The target is a PORR domain-containing protein from Arundo donax, and the sequence used here may represent a single domain of it.

Target sequence: MFKAALWAVWCMGPDNISAKLDFLKTTFGCSEAEMALVVSKAPQILRISEGKLSRTVKYLTVELGLKPQYIAYRPALLSYSMQRRLMPRHYVIKVLKAKGLVKEDIDFYNVVCSTEKRFKVKFLDRYKESVPGLADSYVTACSGQMPHEIQL

The binding site is largely helical and combines nonpolar side chains with polar and charged ones. The binder is a 93-residue minibinder.

Starting design: SKKSTEKDIRFAKALIEIFRKNIKEAEKSGGSKKGIKKAKKLLKIAEKLFKKLEKRVKKKKDSKKTKKKIHILMKILFAILFKLAELINSLNQ

Predicted complex (target, then binder):
């Protein structure tokens, strides 16, 4: 029970923490105090490897076009699985936007933070007839494979 | 480095101040008494470790033993601060 928590605590070092903090501060353009607020709300981000943090931030900013300040206010975005949560749900939203079924300015944070059940109802079941195969493509994307190209 | 260590100390101080405020807010909101008591204990430990760490850094001793002790204290301090963050976040739910 405590072994996993003790291992995480024991394996963390100041240099590893400093590198992650410097990366995050540079990425968000924020002060040490602002970064402390981010970490206080989502301390789990310091357990994520620097490589994964870098890839996730790059995906959120480059592929999704999210501003660094948007992400800093919503640090839970950094803790979601890119493979099983961020990328599959982004794919679904991209398809729905391309077909004019959802607004261009839909709030991606709300999409990501929805439970699996609520997400499926709101974005898959609702459009089952309008976009046949979307749910199957979502399942494929969640498994880490390239989803079937529907129309992009 | 000495500058990187001072940055980490400032960050730890900022976290401690945030946690102190969050515990006060949890008390006002009628949060779990047991959870608040545990958070106060961890905060007290973190504050004692922070003061010890701060004094060692200010002594400006440049021995390798002193640097190793600072590194170990810093590692322990941040481990406690991260556990405290998890505990405090659970009080807000």
């Amino acid at each position: 029970m405590f072994k996993a928590a003790l291992w995480a605590v024991w394996c963390m070092g100041p240099d590893n923490i400093s590198a992650k903090l410097d990366f995050l501060k540079t990425t968000f353009g924020c002060s040490e105090a602002e970064m402390a607020l981010v970490v206080s709300k989502a301390p789990q981000i310091l357990r994520i490897s620097e490589g994964k943090l870098s890839r996730t931030v790059k995906y959120l900013t480059v592929e999704l076009g999210l501003k660094p300040q948007y992400i800093a206010y919503r640090p839970a975005l950094l803790s979601y699985s890119m493979q099983r949560r961020l990328m599959p749900r982004h794919y679904v939203i991209k398809v729905l936007k391309a077909k004019g079924l959802v607004k261009e300015d839909i709030d991606f944070y709300n999409v990501v933070c929805s439970t699996e059940k609520r997400f499926k109802v709101k974005f898959l079941d609702r459009y089952k007839e309008s976009v046949p195969g979307l749910a199957d493509s979502y399942v494929t994307a969640c498994s880490g494979q390239m989803p079937h190209e529907i129309q992009l | 480095s000495k500058k990187s260590t001072e940055k980490d100390i400032r960050f730890a101080k900022a976290l401690i101040e945030i946690f102190r405020k969050n515990i006060k807010e949890a008390e006002k909101s009628g949060g779990s008494k047991k959870g608040i008591k545990k958070a106060k204990k961890l905060l007290k430990i973190a504050e004692k470790l922070f003061k010890k760490l701060e004094k060692r850094v200010k002594k400006k001793k440049d021995s390798k033993k002193t640097k190793k002790k600072i590194h170990i204290l810093m590692k322990i301090l941040f481990a406690i601060l991260f556990k405290l963050a998890e505990l405090i976040n659970s009080l807000n739910q």

At the start, binder helix 1 places Phe11, Leu15, Ile18 and Phe19 against a surface formed by target Leu21, Met35, Ala36, Leu37, Val39 and Ser40. Binder helix 3 runs past target Pro14, Trp10 and Val9 toward Pro43. All structures described here, like all changes in binding, come from computation and not from experiment. Each candidate is built from the best design so far, the incumbent, and compared with it.

## Candidate 1: F11P

F11P ranks far worse than the starting design and is dropped. In helix 1, Phe11 rests against target Leu21, Met35, Ala36 and Val39, whereas the proline variant cannot be placed reliably on the target. Proline removes the aromatic ring and lacks the backbone NH that a helix uses for hydrogen bonding, so both packing and helix geometry probably suffer.

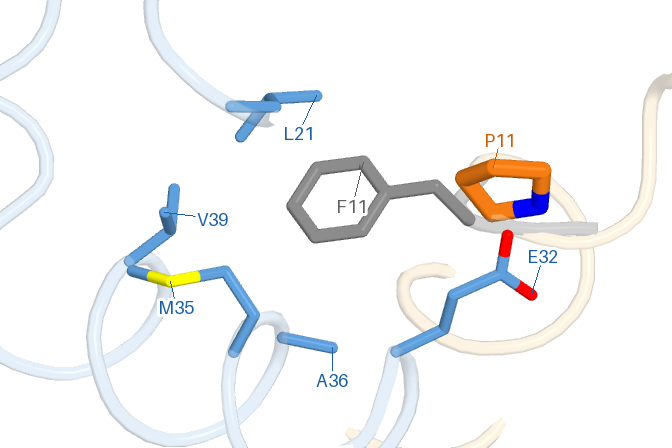
F11P is overlaid on the earlier design's pose, with the old side chain in gray, the new one in orange, and target Leu21, Glu32, Met35, Ala36 and Val39 in blue. Throughout, dashed lines are the polar contacts of just the one model drawn; the text follows the consensus of the predictions, so the two can differ.

## Candidate 2: D8N

D8N scores above the starting design and becomes the incumbent. Asp8 in helix 1 hydrogen-bonds to target Ser18, while Asn8 bonds to the backbone of target Pro14. Elsewhere, binder Ala79 loosens against target Val9. The gain may arise because an amide can donate a hydrogen bond to a backbone carbonyl, or because a negative charge is removed near target Asp15.

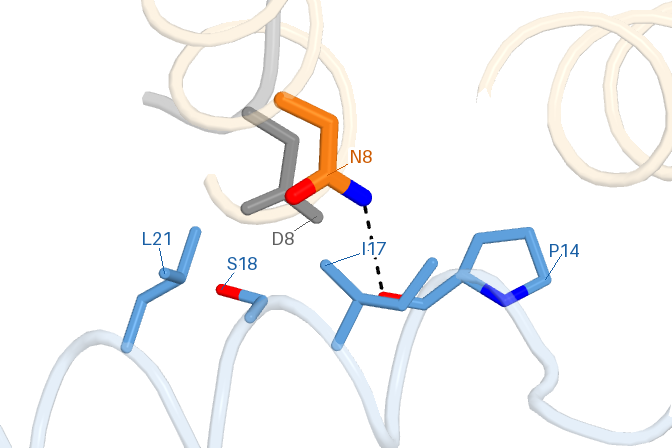
D8N is shown with target Pro14, Ile17, Ser18 and Leu21.

## Candidate 3: S90D

With S90D the ranking is essentially unchanged, and Ser90 stays. Neither residue makes a lasting target contact from this position late in helix 3, which probably explains why the added charge matters little.

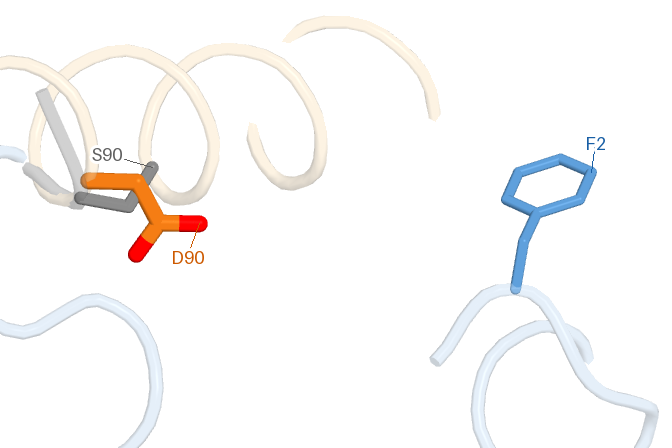
S90D is shown with target Phe2.

## Candidate 4: I76V

I76V scores about level with the incumbent and is not kept. Ile76 in helix 3 only grazes target Trp10, and the shorter valine has no persistent contact, while binder Asn8 gains packing against target Ile17. The lost methyl group appears to contribute little.

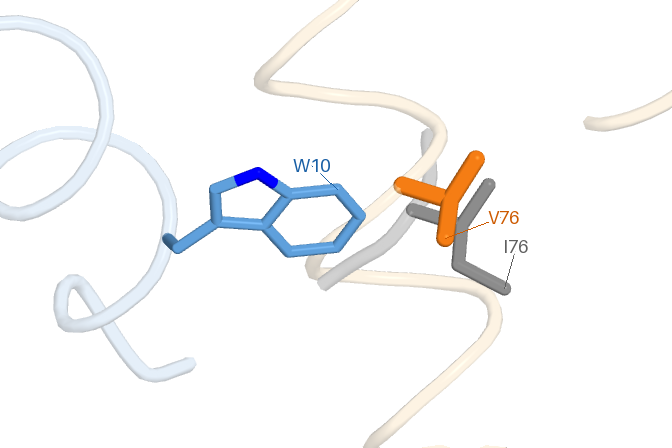
I76V is shown with target Trp10.

## Candidate 5: E86R

The charge reversal E86R ranks about the same, so Glu86 remains. This helix 3 glutamate forms a salt bridge with target Arg47 in the starting model, but in the incumbent it merely brushes target Pro43. Arg86 brings a positive charge close to Arg47, yet any repulsion does not show in the outcome.

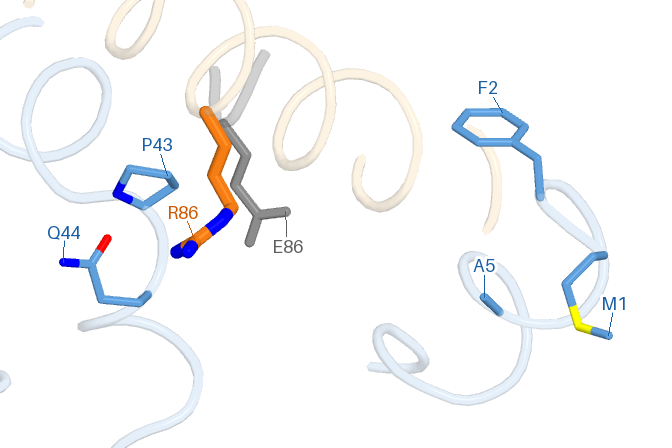
E86R is shown with target Met1, Phe2, Ala5, Pro43 and Gln44.

## Candidate 6: L87D

L87D makes no appreciable difference and is set aside. Neither leucine nor aspartate holds a target contact at this helix 3 position, consistent with its tolerance of a switch from nonpolar to charged.

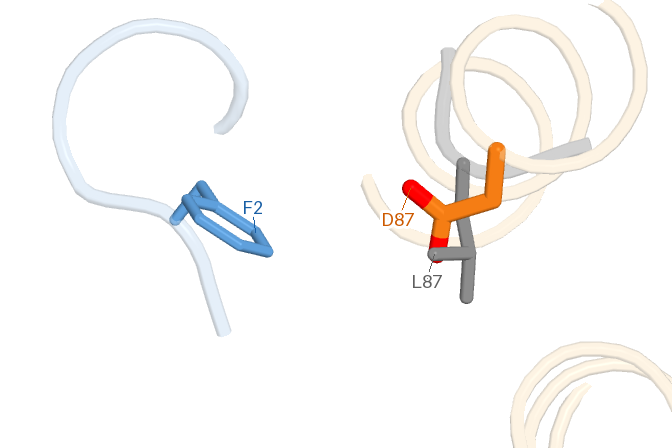
L87D is shown with target Phe2.

## Candidate 7: F11I+K75Y

F11I+K75Y scores far below the incumbent, and both mutations are discarded. Beforehand, Phe11 in helix 1 sits against target Leu21, Ala36 and Val39, and Lys75 in helix 3 lies against target Pro14. The variant yields no dependable bound arrangement. A β-branched isoleucine may fill the ring's space poorly, or tyrosine may crowd the target near Pro14, but the two effects cannot be separated.

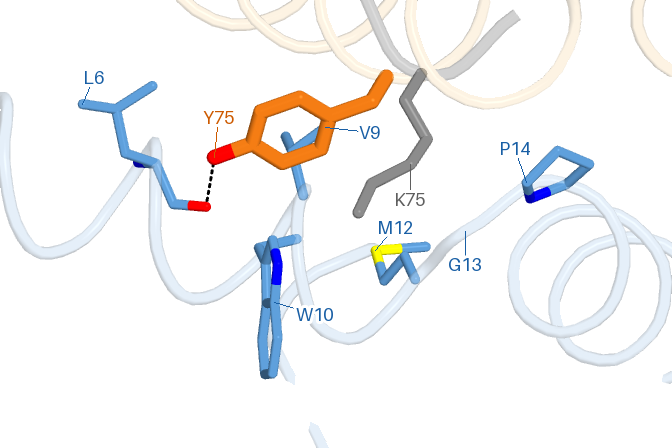
K75Y is shown with target Leu6, Val9, Trp10, Met12, Gly13 and Pro14.

## Candidate 8: A79L+N89D

The helix 3 pair A79L+N89D ranks worse and is not carried forward. Leu79 packs against target Val9, which alanine only skims. Asn89, however, hydrogen-bonds to the backbone of target Ser40 and Lys41, and Asp89 keeps no stable contact. In helix 1, Lys7 and Arg10 gain contact with target Glu32, as does Ala14 with target Ala33, while Leu15 loses target Ser40. The inability of a carboxylate to donate hydrogen bonds is a plausible cause of the decline, although neither mutation is tested alone.

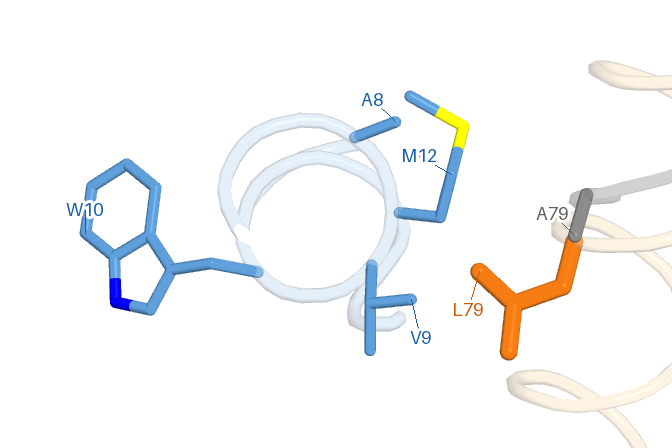
A79L is shown with target Ala8, Val9, Trp10 and Met12.

## Candidate 9: N8Y+I18V

N8Y+I18V roughly ties with the incumbent, and neither mutation is retained. Tyr8 trades the hydrogen bond to target Pro14 for packing against target Ile17. Further along helix 1, Val18 keeps isoleucine's contacts with target Ala36 and Leu37. In helix 3, Phe78 picks up target Val9 and Leu46 as Phe82 releases Leu46. These gains and losses may offset one another.

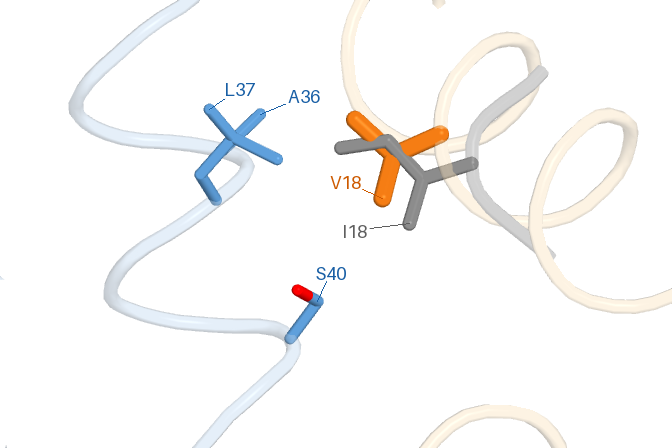
The I18V mutation of this pair is shown with target Ala36, Leu37 and Ser40.

## Candidate 10: I18V

On its own, I18V also scores about level, leaving Ile18 in place. Both side chains meet target Ala36 and Leu37, and binder Arg10 gains packing against target Glu32. A slightly smaller nonpolar residue seems sufficient for this patch, which also suggests that N8Y is close to neutral in the preceding pair.

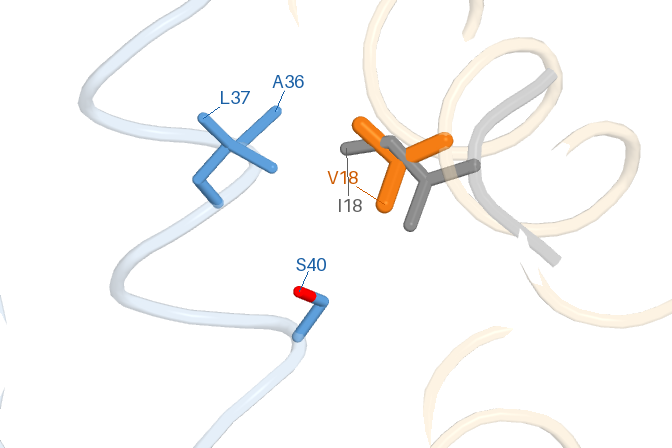
I18V is shown with target Ala36, Leu37 and Ser40.

## Candidate 11: L15V+S90T

L15V+S90T ranks far worse, and the incumbent stands. Leu15 in helix 1 spans target Ala36 and Ser40, whereas Val15 reaches only Ala36. Binder position 90 has no lasting target contact as either serine or threonine. Since S90D is neutral, L15V is the likelier cause, though it is not isolated. Valine's shorter reach and lower helix propensity could both contribute.

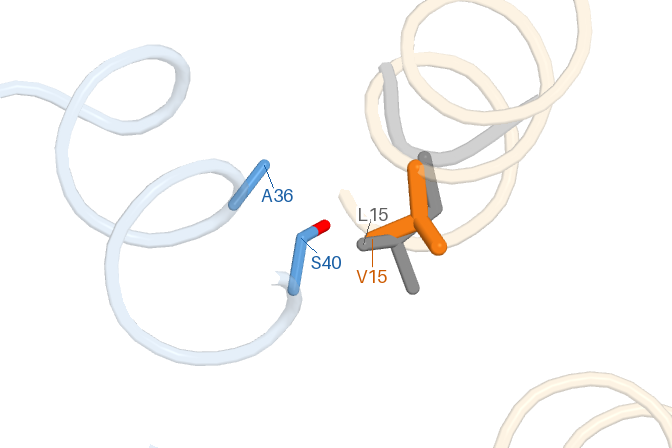
L15V is shown with target Ala36 and Ser40.

## Candidate 12: N8H

N8H scores on a par with the incumbent and is not adopted. His8 preserves the hydrogen bond to the backbone of target Pro14, packs against that residue and also bonds to target Ser18. The contacts do not explain why these additions bring no gain.

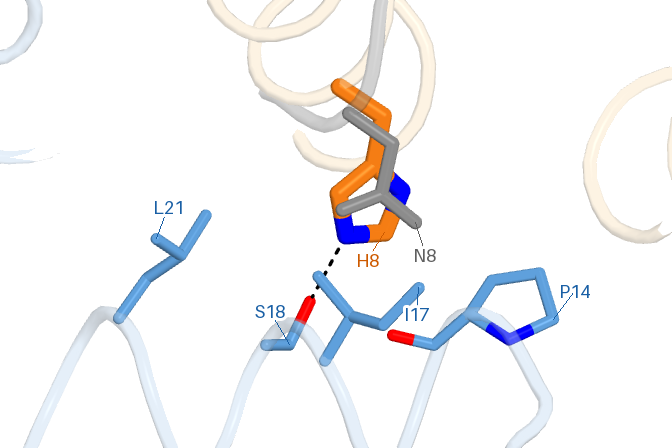
N8H is shown with target Pro14, Ile17, Ser18 and Leu21.

## Candidate 13: L87G

L87G leaves the ranking much as it is, and Leu87 is kept. Neither residue engages the target steadily. Glycine generally destabilizes helices, but no penalty is evident this close to the end of helix 3.

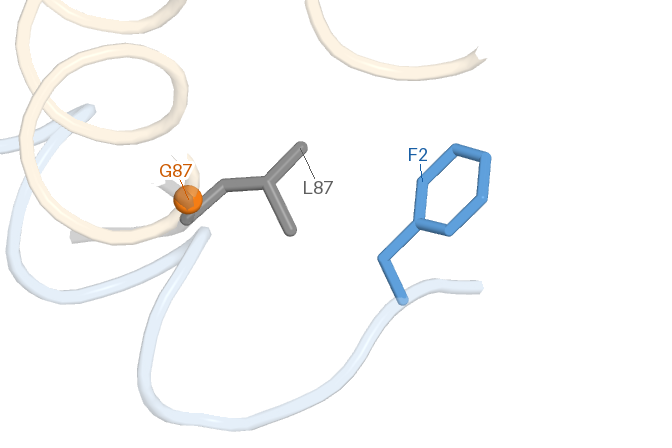
L87G is shown with target Phe2.

## Candidate 14: F11Y

F11Y ranks better and joins Asn8 in a new incumbent. Phe11 contacts target Leu21, Ala36 and Val39. Tyr11 keeps Leu21 but otherwise lies against target Ser18, Asp22, Lys25, Glu32 and Met35, with a hydrogen bond to Asp22. Tyrosine may suit this location because its ring covers nonpolar surface while its hydroxyl reaches the polar rim.

Other binder residues adjust as well. Lys7 meets target Asp22, and Asn8 exchanges its bond to the target Pro14 backbone for packing there and a bond to target Asp15. Leu15 and Asn89 both lose their contact with target Ser40, so those particular interactions appear dispensable in this design.

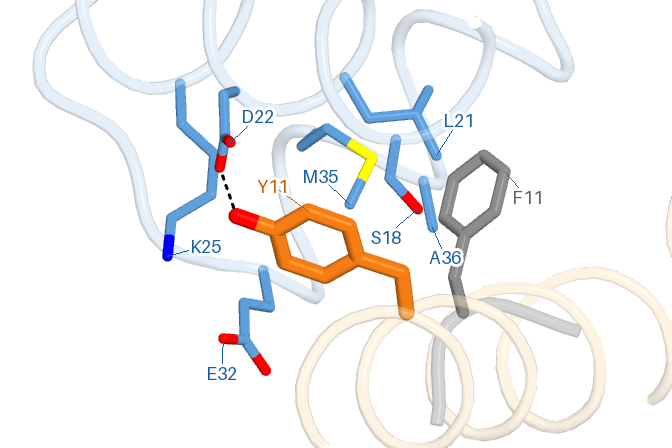
F11Y is shown with target Ser18, Leu21, Asp22, Lys25, Glu32, Met35 and Ala36.

## Candidate 15: N8L+A14N

N8L+A14N scores above the incumbent, and both helix 1 mutations are carried forward. Asn8 touches target Pro14 and hydrogen-bonds to target Asp15 and Ser18, whereas Leu8 nestles against Pro14, Ile17 and Ser18. Binder position 14 shifts its contact from target Glu32 to Ala36.

The vacated polar groups find new partners, with the backbone of binder Ser1 bonding to Asp15, and binder Ser4 and Lys7 to Ser18. Binder Tyr11 leaves Ser18, and binder Arg10 loses both its packing against target Glu32 and its proximity to the like-charged target Lys25. Added nonpolar packing with hydrogen bonding preserved nearby could explain the gain, but neither mutation can be credited alone.

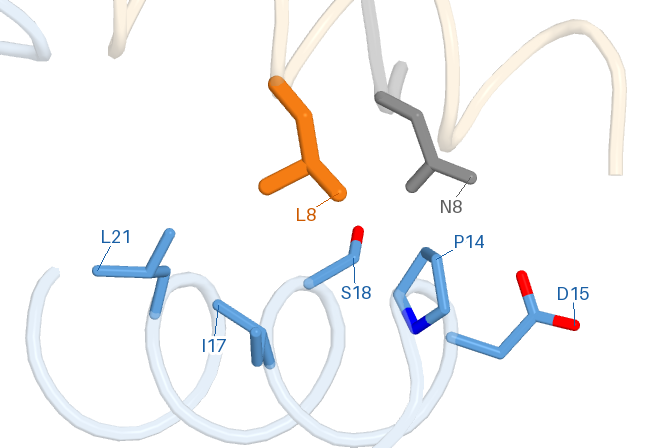
N8L is shown with target Pro14, Asp15, Ile17, Ser18 and Leu21.

## Candidate 16: Y11F

The reversion Y11F ranks about the same, so Tyr11 stays. In this incumbent, tyrosine lies against target Leu21, Glu32, Met35 and Ala36, without the earlier bond to Asp22. Phenylalanine contacts target Leu21, Ala36 and Val39, while binder Leu15 loses Val39 and binder Ala79 loses target Val9. The hydroxyl's advantage thus seems to depend on the neighboring binder residues.

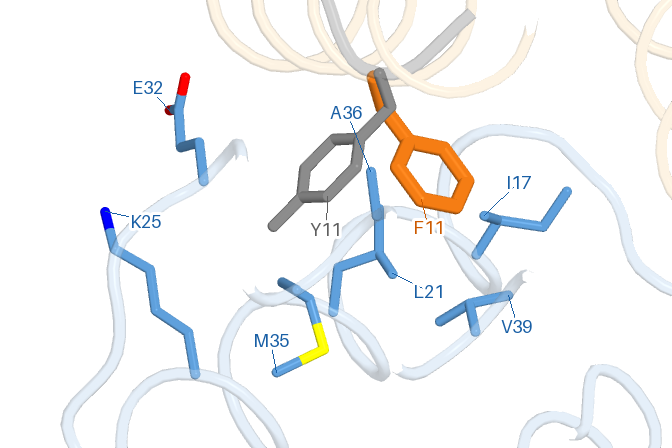
Y11F is shown with target Ile17, Leu21, Lys25, Glu32, Met35, Ala36 and Val39.

## Candidate 17: I18E

I18E scores far below the incumbent and is rejected. Ile18 covers target Ala36 and Leu37, but Glu18 retains only Leu37. Earlier in helix 1, Ser4 and Lys7 lose their hydrogen bonds to target Ser18, and Tyr11 loses Ala36. A carboxylate is costly to remove from water, and placing one on this nonpolar patch probably disturbs the seating of the helix.

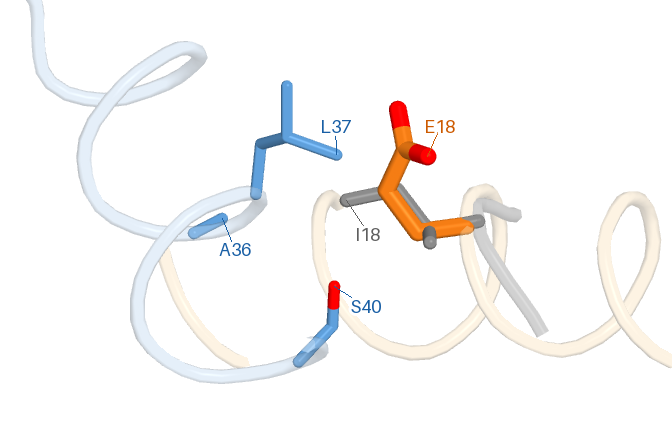
I18E is shown with target Ala36, Leu37 and Ser40.

## Resulting design and target preferences

The best design overall is candidate 15, which carries D8L+F11Y+A14N relative to the start. It ranks far better than the starting design, and its interface is predicted with confidence.

Final design: SKKSTEKLIRYAKNLIEIFRKNIKEAEKSGGSKKGIKKAKKLLKIAEKLFKKLEKRVKKKKDSKKTKKKIHILMKILFAILFKLAELINSLNQ

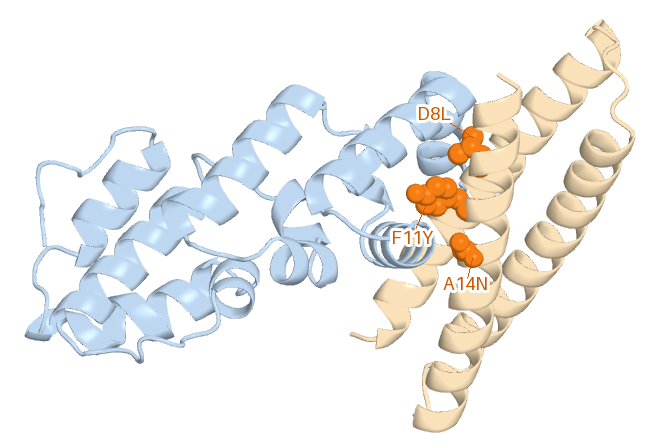
The whole final complex is shown with the target in pale blue, the binder in pale orange and the side chains that differ from the start as orange spheres.

The predictions favor a binder whose helix 1 presents a nonpolar face to the target, running from Pro14 and Ile17 across Leu21 to Ala36, Leu37 and Val39. On that face they favor tyrosine or phenylalanine at position 11, leucine at 15, and isoleucine or valine at 18. Position 8 accepts several uncharged residues and fares best as leucine paired with Asn14. Around this core, binder Ser1, Ser4, Lys7 and Arg10 supply polar partners for target Asp15, Ser18, Asp22 and Glu32.

Helix 3 provides most of the remaining modelled interface. Lys75 bonds to the backbone of target Trp10, Phe82 (never varied) covers target Val9, Val39, Pro43 and Leu46, and Asn89 bonds to the backbone of target Ser40 and Lys41. Binder positions 76, 86, 87 and 90 tolerate the single mutations tried without benefiting from them.

The predictions most clearly disfavor proline at binder position 11 and glutamate at 18. With less certainty, because these changes occur only in pairs, they also argue against β-branched residues at 11 and 15, tyrosine at 75, and aspartate at 89 combined with leucine at 79.